# Editing a minibinder against a GIY-YIG domain-containing protein

The target was a GIY-YIG domain-containing protein from Candidatus Curtissbacteria bacterium RIFOXYA1_FULL_41_14.

Target sequence: MYHFYILRCSDNSFYCGMTTDIDKRLKEHNSNSSRGAKYLRGKTPVSIVYTEKYLDIKSAMNRELQVKKWTRAKKEALIKGELELLKKL

Starting binder: SKAMEKLAKKIKKAIKAGFKSGLQVVITVEGDEMELDPNSVSVFLDKDGDLVVRSKNQAIVLPGKGKRYRLKVVEEIDKKKNRLRLKLKVKEEQ

Structure prediction before any mutation:
């Protein structure tokens, strides 16, 4: 399956990504290697705070593109499962 | 779709019955497993007609509308482990 995910960074910012292997990707981000996302350099360690699993890559990619544009308030509502609040934001 | 609405209702009913019976409830799809928390579980169709099963900070999103997939649920009870497993079967349509 394909995973959309949200990380909390060490500076308390959020990072949105997509992967086929969440555990491997998390290790890459936290390893201080070039395999991790360049934007996360200086912001590790990171932790997963939210995931969505999809059968197809296009759905996971579209979700990543959608959510990465959201305000912090919307991302927090999604992470906390406050879905009625999310609809209003 | 009506088929996805029926599936969502069936899953909700099975989850409620499992928790009421004191069972641990897990859902599986394509070998991935998610344990459901009785205090933080929801099952619904989103605005695109896709089935969403969410527990805490994890969700599974399955295609419903105009997709090449057919979905069904199979319930398995393991009395020794005190567990209800909801197996979501995904079949590709041509």
């Amino acid at each position: 399956m394909y995973h959309f995910y949200i990380l909390r960074c060490s500076d308390n910012s959020f990072y949105c990504g997509m992967t086929t292997d969440i555990d491997k990707r998390l290790k890459e981000h936290n390893s201080n290697s070039s395999r991790g996302a360049k934007y996360l350099r200086g912001k590790t360690p990171v932790s997963i705070v939210y995931t969505e699993k999809y059968l197809d890559i296009k759905s996971a990619m579209n979700r990543e593109l959608q959510v990465k544009k959201w305000t912090r308030a919307k991302k927090e509502a999604l992470i906390k499962g406050e879905l009625e609040l999310l609809k209003k934001l | 779709s009506k088929a996805m609405e029926k599936l969502a209702k069936k899953i909700k009913k099975a989850i409620k019955a499992g928790f009421k019976s004191g069972l641990q409830v897990v859902i599986t799809v394509e070998g991935d497993e998610m344990e459901l928390d009785p205090n933080s579980v929801s099952v619904f169709l989103d605005k695109d007609g896709d089935l969403v099963v969410r527990s805490k900070n994890q969700a599974i999103v399955l295609p419903g509308k105009g997709k090449r997939y057919r979905l069904k649920v199979v319930e398995e009870i393991d009395k020794k482990k005190n567990r209800l497993r909801l197996k979501l079967k995904v079949k590709e349509e041509q």

All structures and binding effects described here were predicted by computation, and none was measured in a laboratory.

## The strand pairing and its flanks

The first mutant was D32E+R54Y+Q58N. In the starting binder, D32 rested on target M1, Q58 grazed target T51, and R54 lay against target Y50 while hydrogen-bonding to the backbone of L78 and I79. Next to the starting design, the current lead at this point, the mutant was predicted to bind worse and was dropped. Binder Y54 kept the arginine's contacts and added target G81 and L83, E32 reached target H3 and K53, and N58 hydrogen-bonded to T51. However, binder N57 lost its hold on target V49, so the new contacts may have come at the cost of fit nearby.

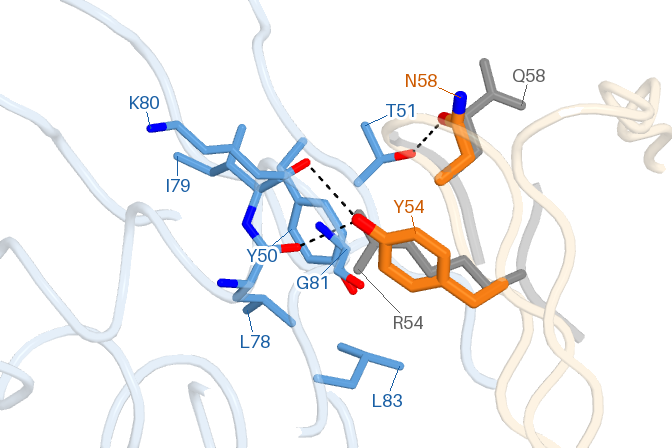
R54Y and Q58N near target Y50, T51, L78 to G81 and L83, with old side chains in gray, new ones in orange and target residues in blue. Dashes in these pictures mark polar contacts in a single prediction; the text goes by what most predictions agree on, which may be fewer bonds.

D32L+V61G changed the aspartate on target M1 and a valine that packed against target Y54 and shared backbone hydrogen bonds with K53. These edits within the binding region were predicted to strongly disfavor binding and were not kept. No reliable bound structure emerged. Glycine has no side chain to pack and favors strands poorly, so it plausibly loosened the pairing, though D32L may have contributed.

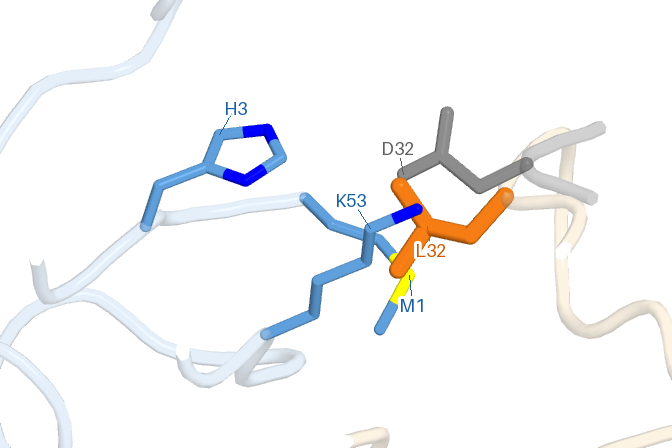
D32L beside target M1, H3 and K53, with the mutant laid onto the earlier design's pose.

In V29L+Q58R, the original valine touched target M1 and the glutamine only brushed target T51. Following these edits, the binder was predicted to bind much more weakly, and the lead stood. Binder L29 reached target L55 as well as M1, while R58 gained nothing. Binder D32 traded M1 for a salt bridge with target K53, V61 picked up target E52, and P63 left target L55. The larger leucine may have crowded its neighbors out of position.

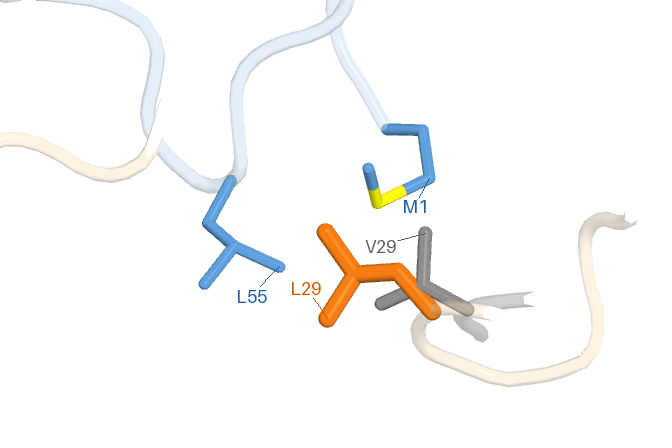
V29L beside target M1 and L55.

## Target L83 and the central strand

F44W+E76D altered a phenylalanine that packed on target L83 and a glutamate with no steady target contact. With this pair, the predicted association seemed to improve, and the mutant became the current lead. Binder W44 still sat on L83, and D76 made no lasting contact. Elsewhere, binder K67 settled against target L55 and E30 left target M1. The broader indole ring may have covered the leucine better, but neither edit was tested alone.

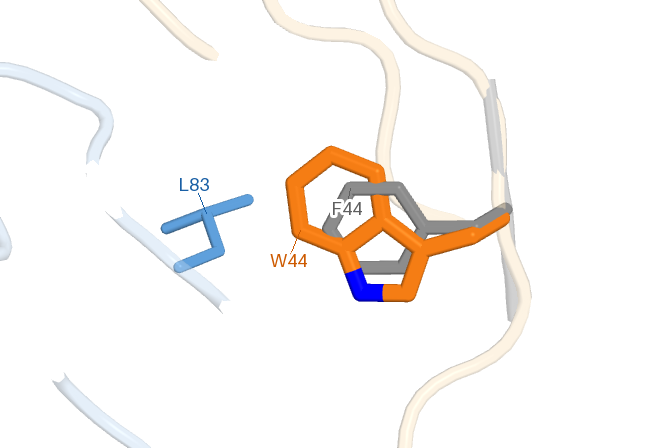
F44W beside target L83.

Next came I27L+Q58T+V61I. Binder I27 had no stable contact, Q58 grazed target T51, and V61 paired with the target K53 backbone and leaned on Y54. Taken as a set, the edits appeared to favor binding in the prediction, and all three were carried into the current lead. Binder T58 hydrogen-bonded to T51, and I61 packed on target E52 as well as Y54, keeping the backbone pairing. L27 still had no steady contact. Binder I60 gained target M1, while N57 lost its hydrogen bond to target V49. Threonine and isoleucine both branch at the beta carbon, which suits a strand. That may explain why this mutant fared better than the one with N58, which also bonded to T51.

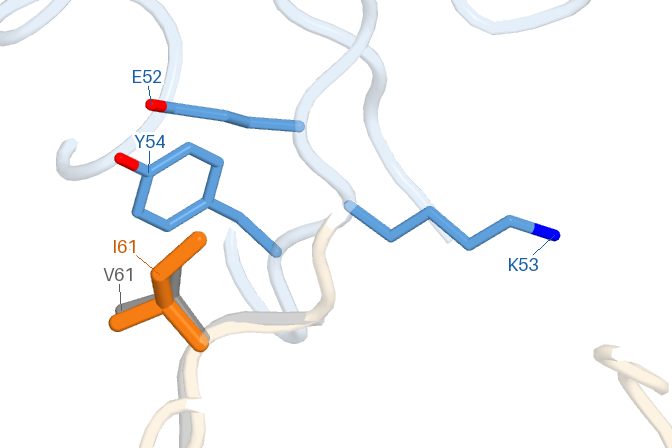
V61I beside target E52, K53 and Y54.

## Around target L55 and the L78–I79 backbone

V29A+R54L+L62T changed binder V29, now just brushing target L55, L62, which packed on it, and R54, which engaged target Y50 and the L78–I79 backbone. Next to the current lead, this mutant was predicted to bind far worse and was discarded. It had no dependable pose. A leucine side chain cannot donate the arginine's hydrogen bonds, and the other edits shrank the greasy surface facing L55, so either loss could have been responsible.

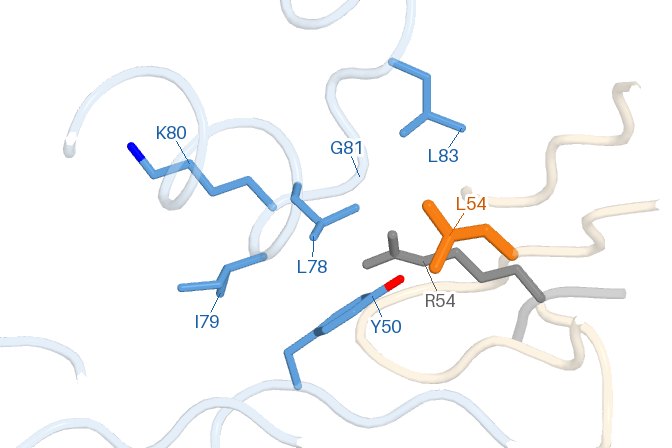
R54L near target Y50, L78 to G81 and L83.

P63L+V90I edited two binder residues that both rested on target L55. These changes within the binding region were computed to disfavor binding sharply, so neither was retained. Binder I90 stayed on L55, but L63 left it and only skimmed target D56 and S59. Binder K67 also came off L55. Proline's rigid ring probably shaped the loop that held these residues against the target.

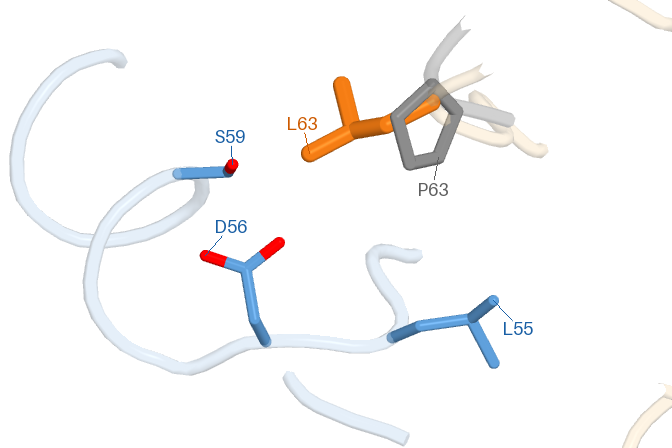
P63L near target L55, D56 and S59.

## The binder's helix and outer positions

I11V+R85V changed a helix residue and a strand residue of the binder, neither in steady contact with the target. Following the edits, the binder was predicted to bind about as strongly as before, and the lead was left unchanged. Neither valine engaged the target, consistent with positions that had little bearing on the interface.

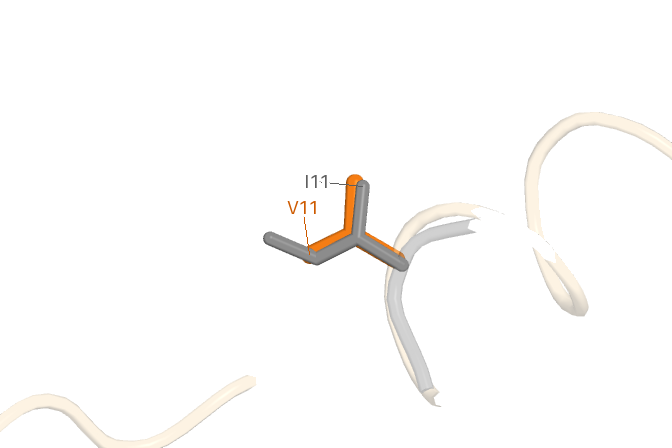
I11V, with no target residue close enough to be drawn.

K10D+S42A likewise altered binder residues with no lasting target contact, one in the helix and one in a strand. With these edits, the modelled association seemed to deteriorate, and they were dropped. The new side chains made no steady contacts. Binder N57 regained its hydrogen bond to target V49, and K67 lost target L55. An indirect shift was possible, but the contacts gave no clear cause.

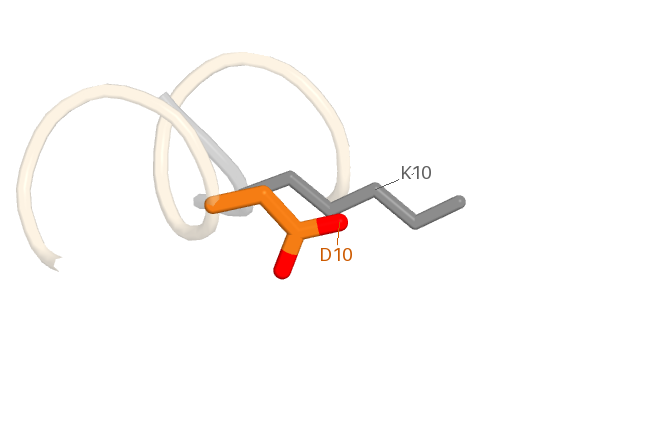
K10D, with no target residue near enough to show.

In K12R+E93L, neither the helix lysine nor the glutamate near the binder's C-terminus had been holding the target. Taken together, the edits appeared to disfavor predicted binding and were set aside. Neither new residue engaged the target, yet binder L62, P63 and K67 all left target L55. Binder E30 moved onto it, P63 shifted to target Y54, and K67 formed a salt bridge with target D56. These replacements apparently did not make up for the lost packing, though why such remote edits moved it was unclear.

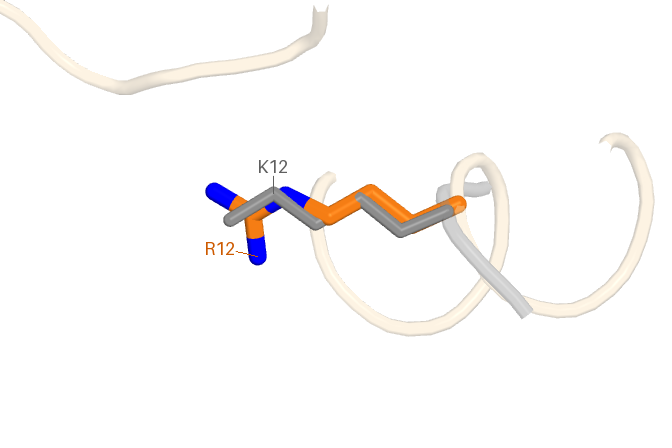
K12R, with no target residue within drawing range.

## The target strand from V49 to L55, and positions beyond it

W44Y+I61K replaced the binder's tryptophan on target L83 and its isoleucine on target E52 and Y54. Next to the current lead, the mutant was expected to bind far worse and was not kept. Binder Y44 still touched L83. K61 kept the backbone pairing and Y54, but lost the packing on E52 and brought a positive charge close to target R63. Binder K67 also lost target L55. Charge repulsion was a likely contributor, although the smaller ring at 44 could not be excluded.

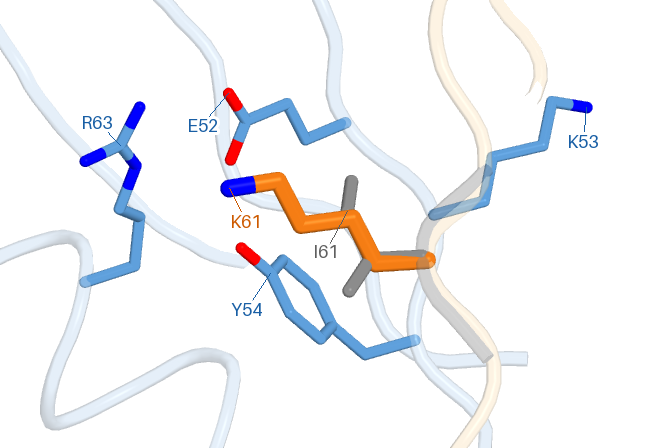
I61K near target E52, K53, Y54 and R63.

A59Y+I61M changed the binder's pairing strand, where A59 made backbone hydrogen bonds with target T51 and K53 and I61 covered target E52 and Y54. This pair within the binding region was predicted to weigh heavily against binding, and the lead stayed. No trustworthy complex was obtained. Tyrosine may have been too bulky to let the strands meet, and methionine gave up isoleucine's strand-favoring branch.

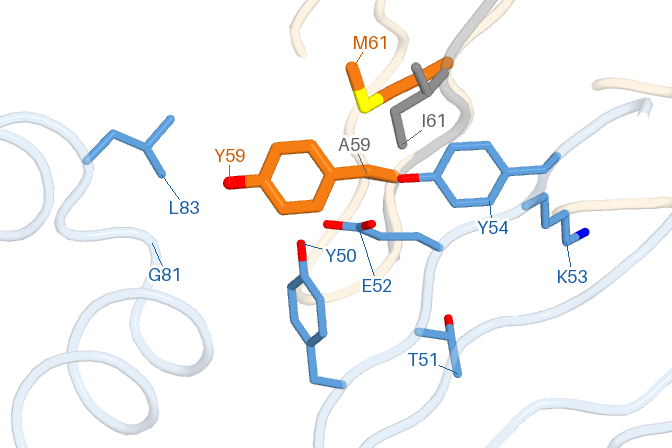
A59Y and I61M near target Y50 to Y54, G81 and L83.

K16R+Q94N made conservative swaps in the binder's helix and at its last residue, both without steady target contacts. Following them, predicted binding was about as strong as before, and they were not adopted. The new residues also stayed uninvolved, and their similar chemistry presumably left the fold undisturbed.

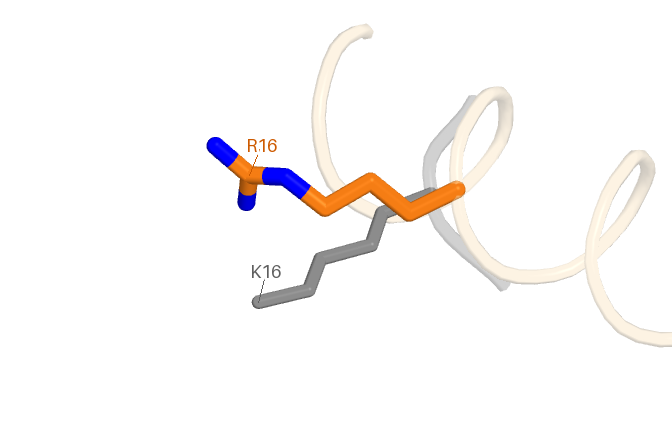
K16R, with no target residue close enough to appear.

N57L+I60V edited binder N57, which shared a backbone hydrogen bond with target T51, and I60, which packed on target M1 and K53. With these edits, the computed association seemed to weaken, so they were dropped. Binder L57 kept the backbone bond and added packing on target V49. The shorter V60 held K53 but no longer reached M1, and binder K67 slipped off target L55. Those losses may have outweighed the gain, or the loop may have preferred asparagine.

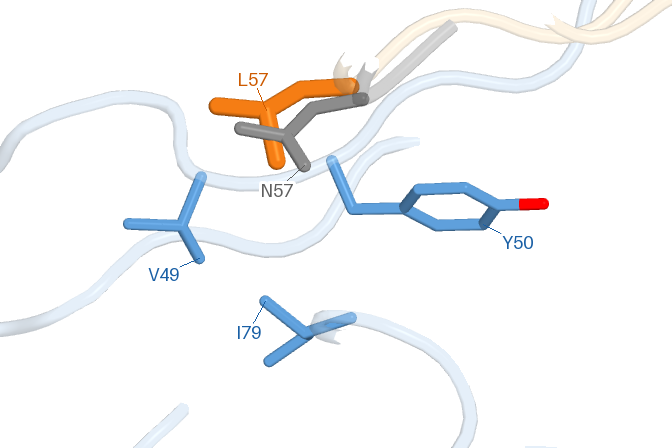
N57L near target V49, Y50 and I79.

R54K+T58M+L62M changed the binder's arginine at target Y50, L78 and I79, its threonine bonded to target T51, and its leucine on target L55. Taken as a group, the edits appeared strongly unfavorable to predicted binding and were discarded. The complex could not be placed with confidence. Lysine keeps the charge but lacks arginine's flat, multi-donor head, and methionine cannot replace threonine's hydroxyl. Either might have mattered, as might the more flexible side chain at 62.

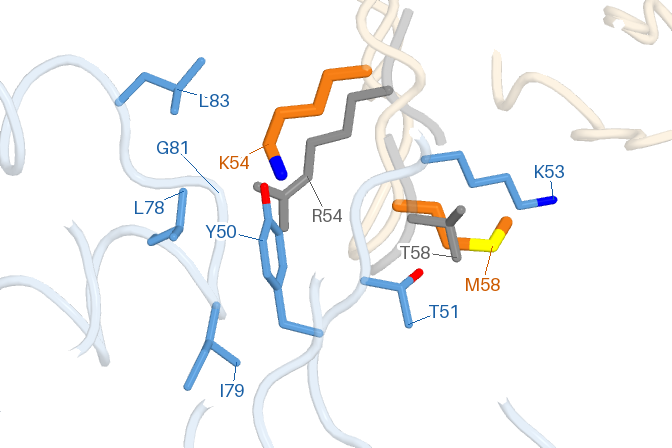
R54K and T58M near target Y50, T51, K53, L78, I79, G81 and L83.

In V29G+E33G+A59E, binder V29 had lightly touched target L55, E33 had grazed target K53, and A59 had paired with the backbone of T51 and K53. Next to the current lead, this mutant was predicted to bind far worse, and it was abandoned. No convincing pose was found. The glycines could have destabilized the binder's strands, while E59 would have put a larger, charged group near target E52.

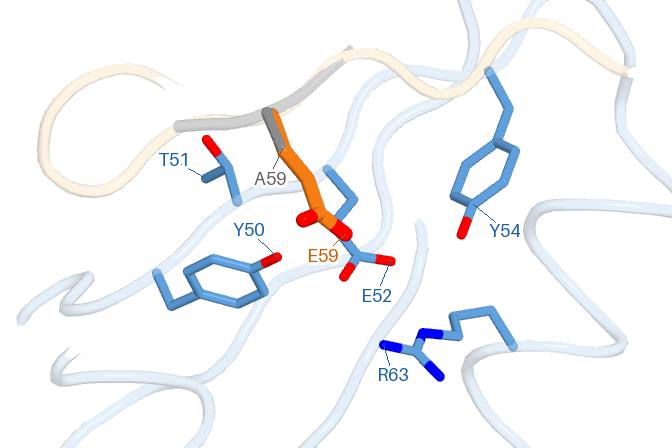
A59E near target Y50, T51, E52, Y54 and R63, with the mutant laid onto the earlier design's pose.

K10E+K72R replaced two binder lysines that had no steady target contact. Though outside the binding region, the edits were predicted to disfavor binding and were not carried on. Neither new residue engaged the target, and binder Y69 took the place of K67 on target L55. Both mutants with an acid at position 10 had now lost ground, hinting at a charge effect that the contacts could not explain.

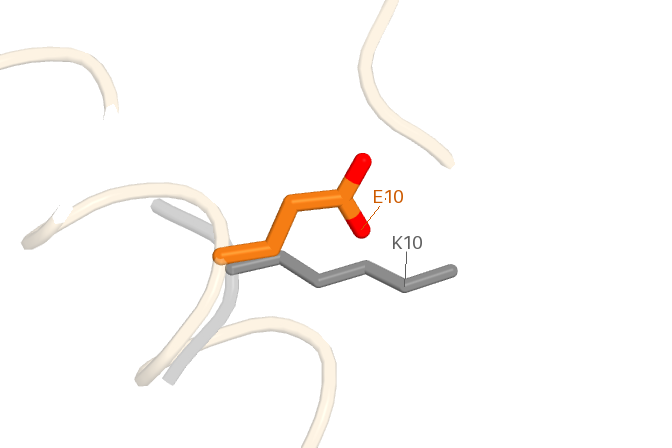
K10E, with no target residue near enough to be drawn.

N57S+I61R changed the binder's asparagine paired with the target T51 backbone and its isoleucine on target E52 and Y54. Following these edits, the binder was expected to bind much more weakly, and the lead held. Both positions kept their backbone bonds. Binder R61 formed a salt bridge with E52 and both packed on and hydrogen-bonded to Y54, but it sat close to target R63. Binder K67 lost target L55. As with K61, repulsion and the loss of a compact, branched side chain probably outweighed any polar gains.

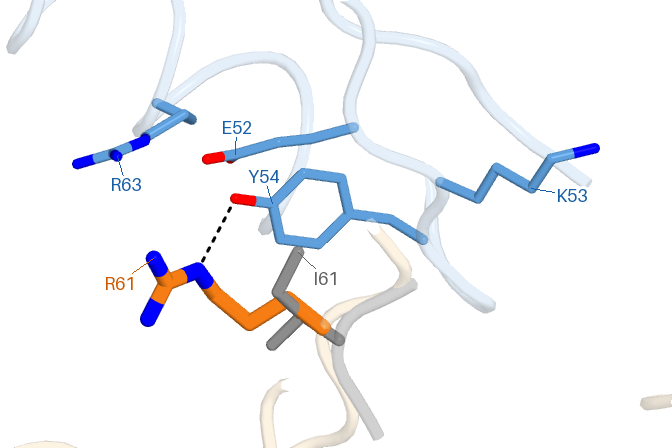
I61R near target E52, K53, Y54 and R63.

N57R+P63F edited the loops on either side of the binder's pairing strand, where N57 bonded to the target T51 backbone and P63 rested on target L55. With this pair, the predicted association seemed to deteriorate greatly, and it was not kept. Binder R57 retained its backbone bond, packed on target I79 and hydrogen-bonded to that residue's backbone. F63 found no stable contact, and binder K67 left L55. The resemblance to P63L pointed to the lost proline as a likely cause.

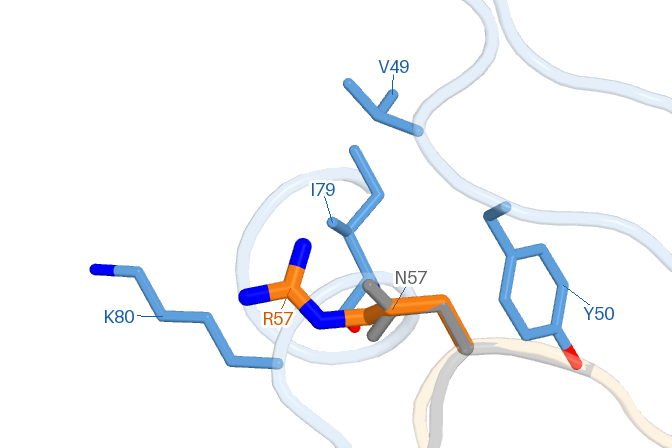
N57R near target V49, Y50, I79 and K80.

## The final design and what the target wants

The best design carried I27L+F44W+Q58T+V61I+E76D. It was predicted to bind better than the start, with a confidently modelled interface.

Final binder: SKAMEKLAKKIKKAIKAGFKSGLQVVLTVEGDEMELDPNSVSVWLDKDGDLVVRSKNTAIILPGKGKRYRLKVVEDIDKKKNRLRLKLKVKEEQ

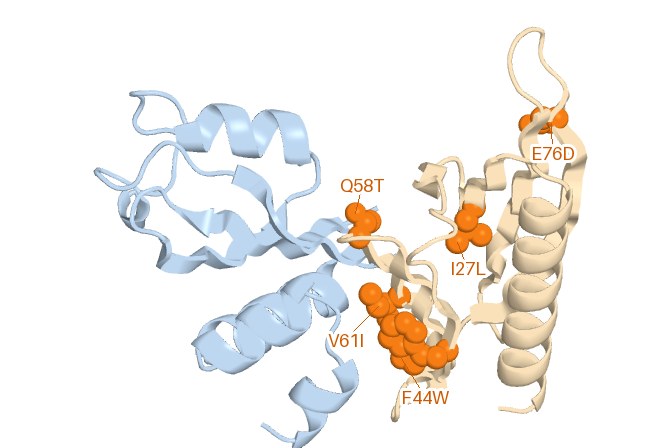
The final complex, with the target in pale blue, the binder in pale orange and side chains that differ from the start as orange spheres.

The predictions favored a binder strand paired, backbone to backbone, with target T51 and K53 through binder positions 57, 59 and 61. Along it they preferred asparagine at 57, threonine at 58 to bond with T51, a small alanine at 59, and isoleucine at 60 to span target M1 and K53. Position 61 did best with a beta-branched, nonpolar residue, with isoleucine covering target E52 and Y54.

On one flank, the favored binder residues were arginine at 54, for target Y50 and the L78–I79 backbone, and tryptophan at 44 on target L83. On the other, binder L62, P63, K67 and V90 gathered around target L55, while binder D32 lay on target M1 and formed a salt bridge with K53. Valine remained the preferred residue at binder position 29.

The predictions argued against a positive charge at binder position 61 near target R63, bulk at 59, glycine in the strands, and replacing R54 or P63. Acids at position 10 were also suspect. Every mutant combined edits, so these preferences for single positions remained inferences. Extra contacts often failed to improve predicted binding, particularly when the packing around target L55 was lost.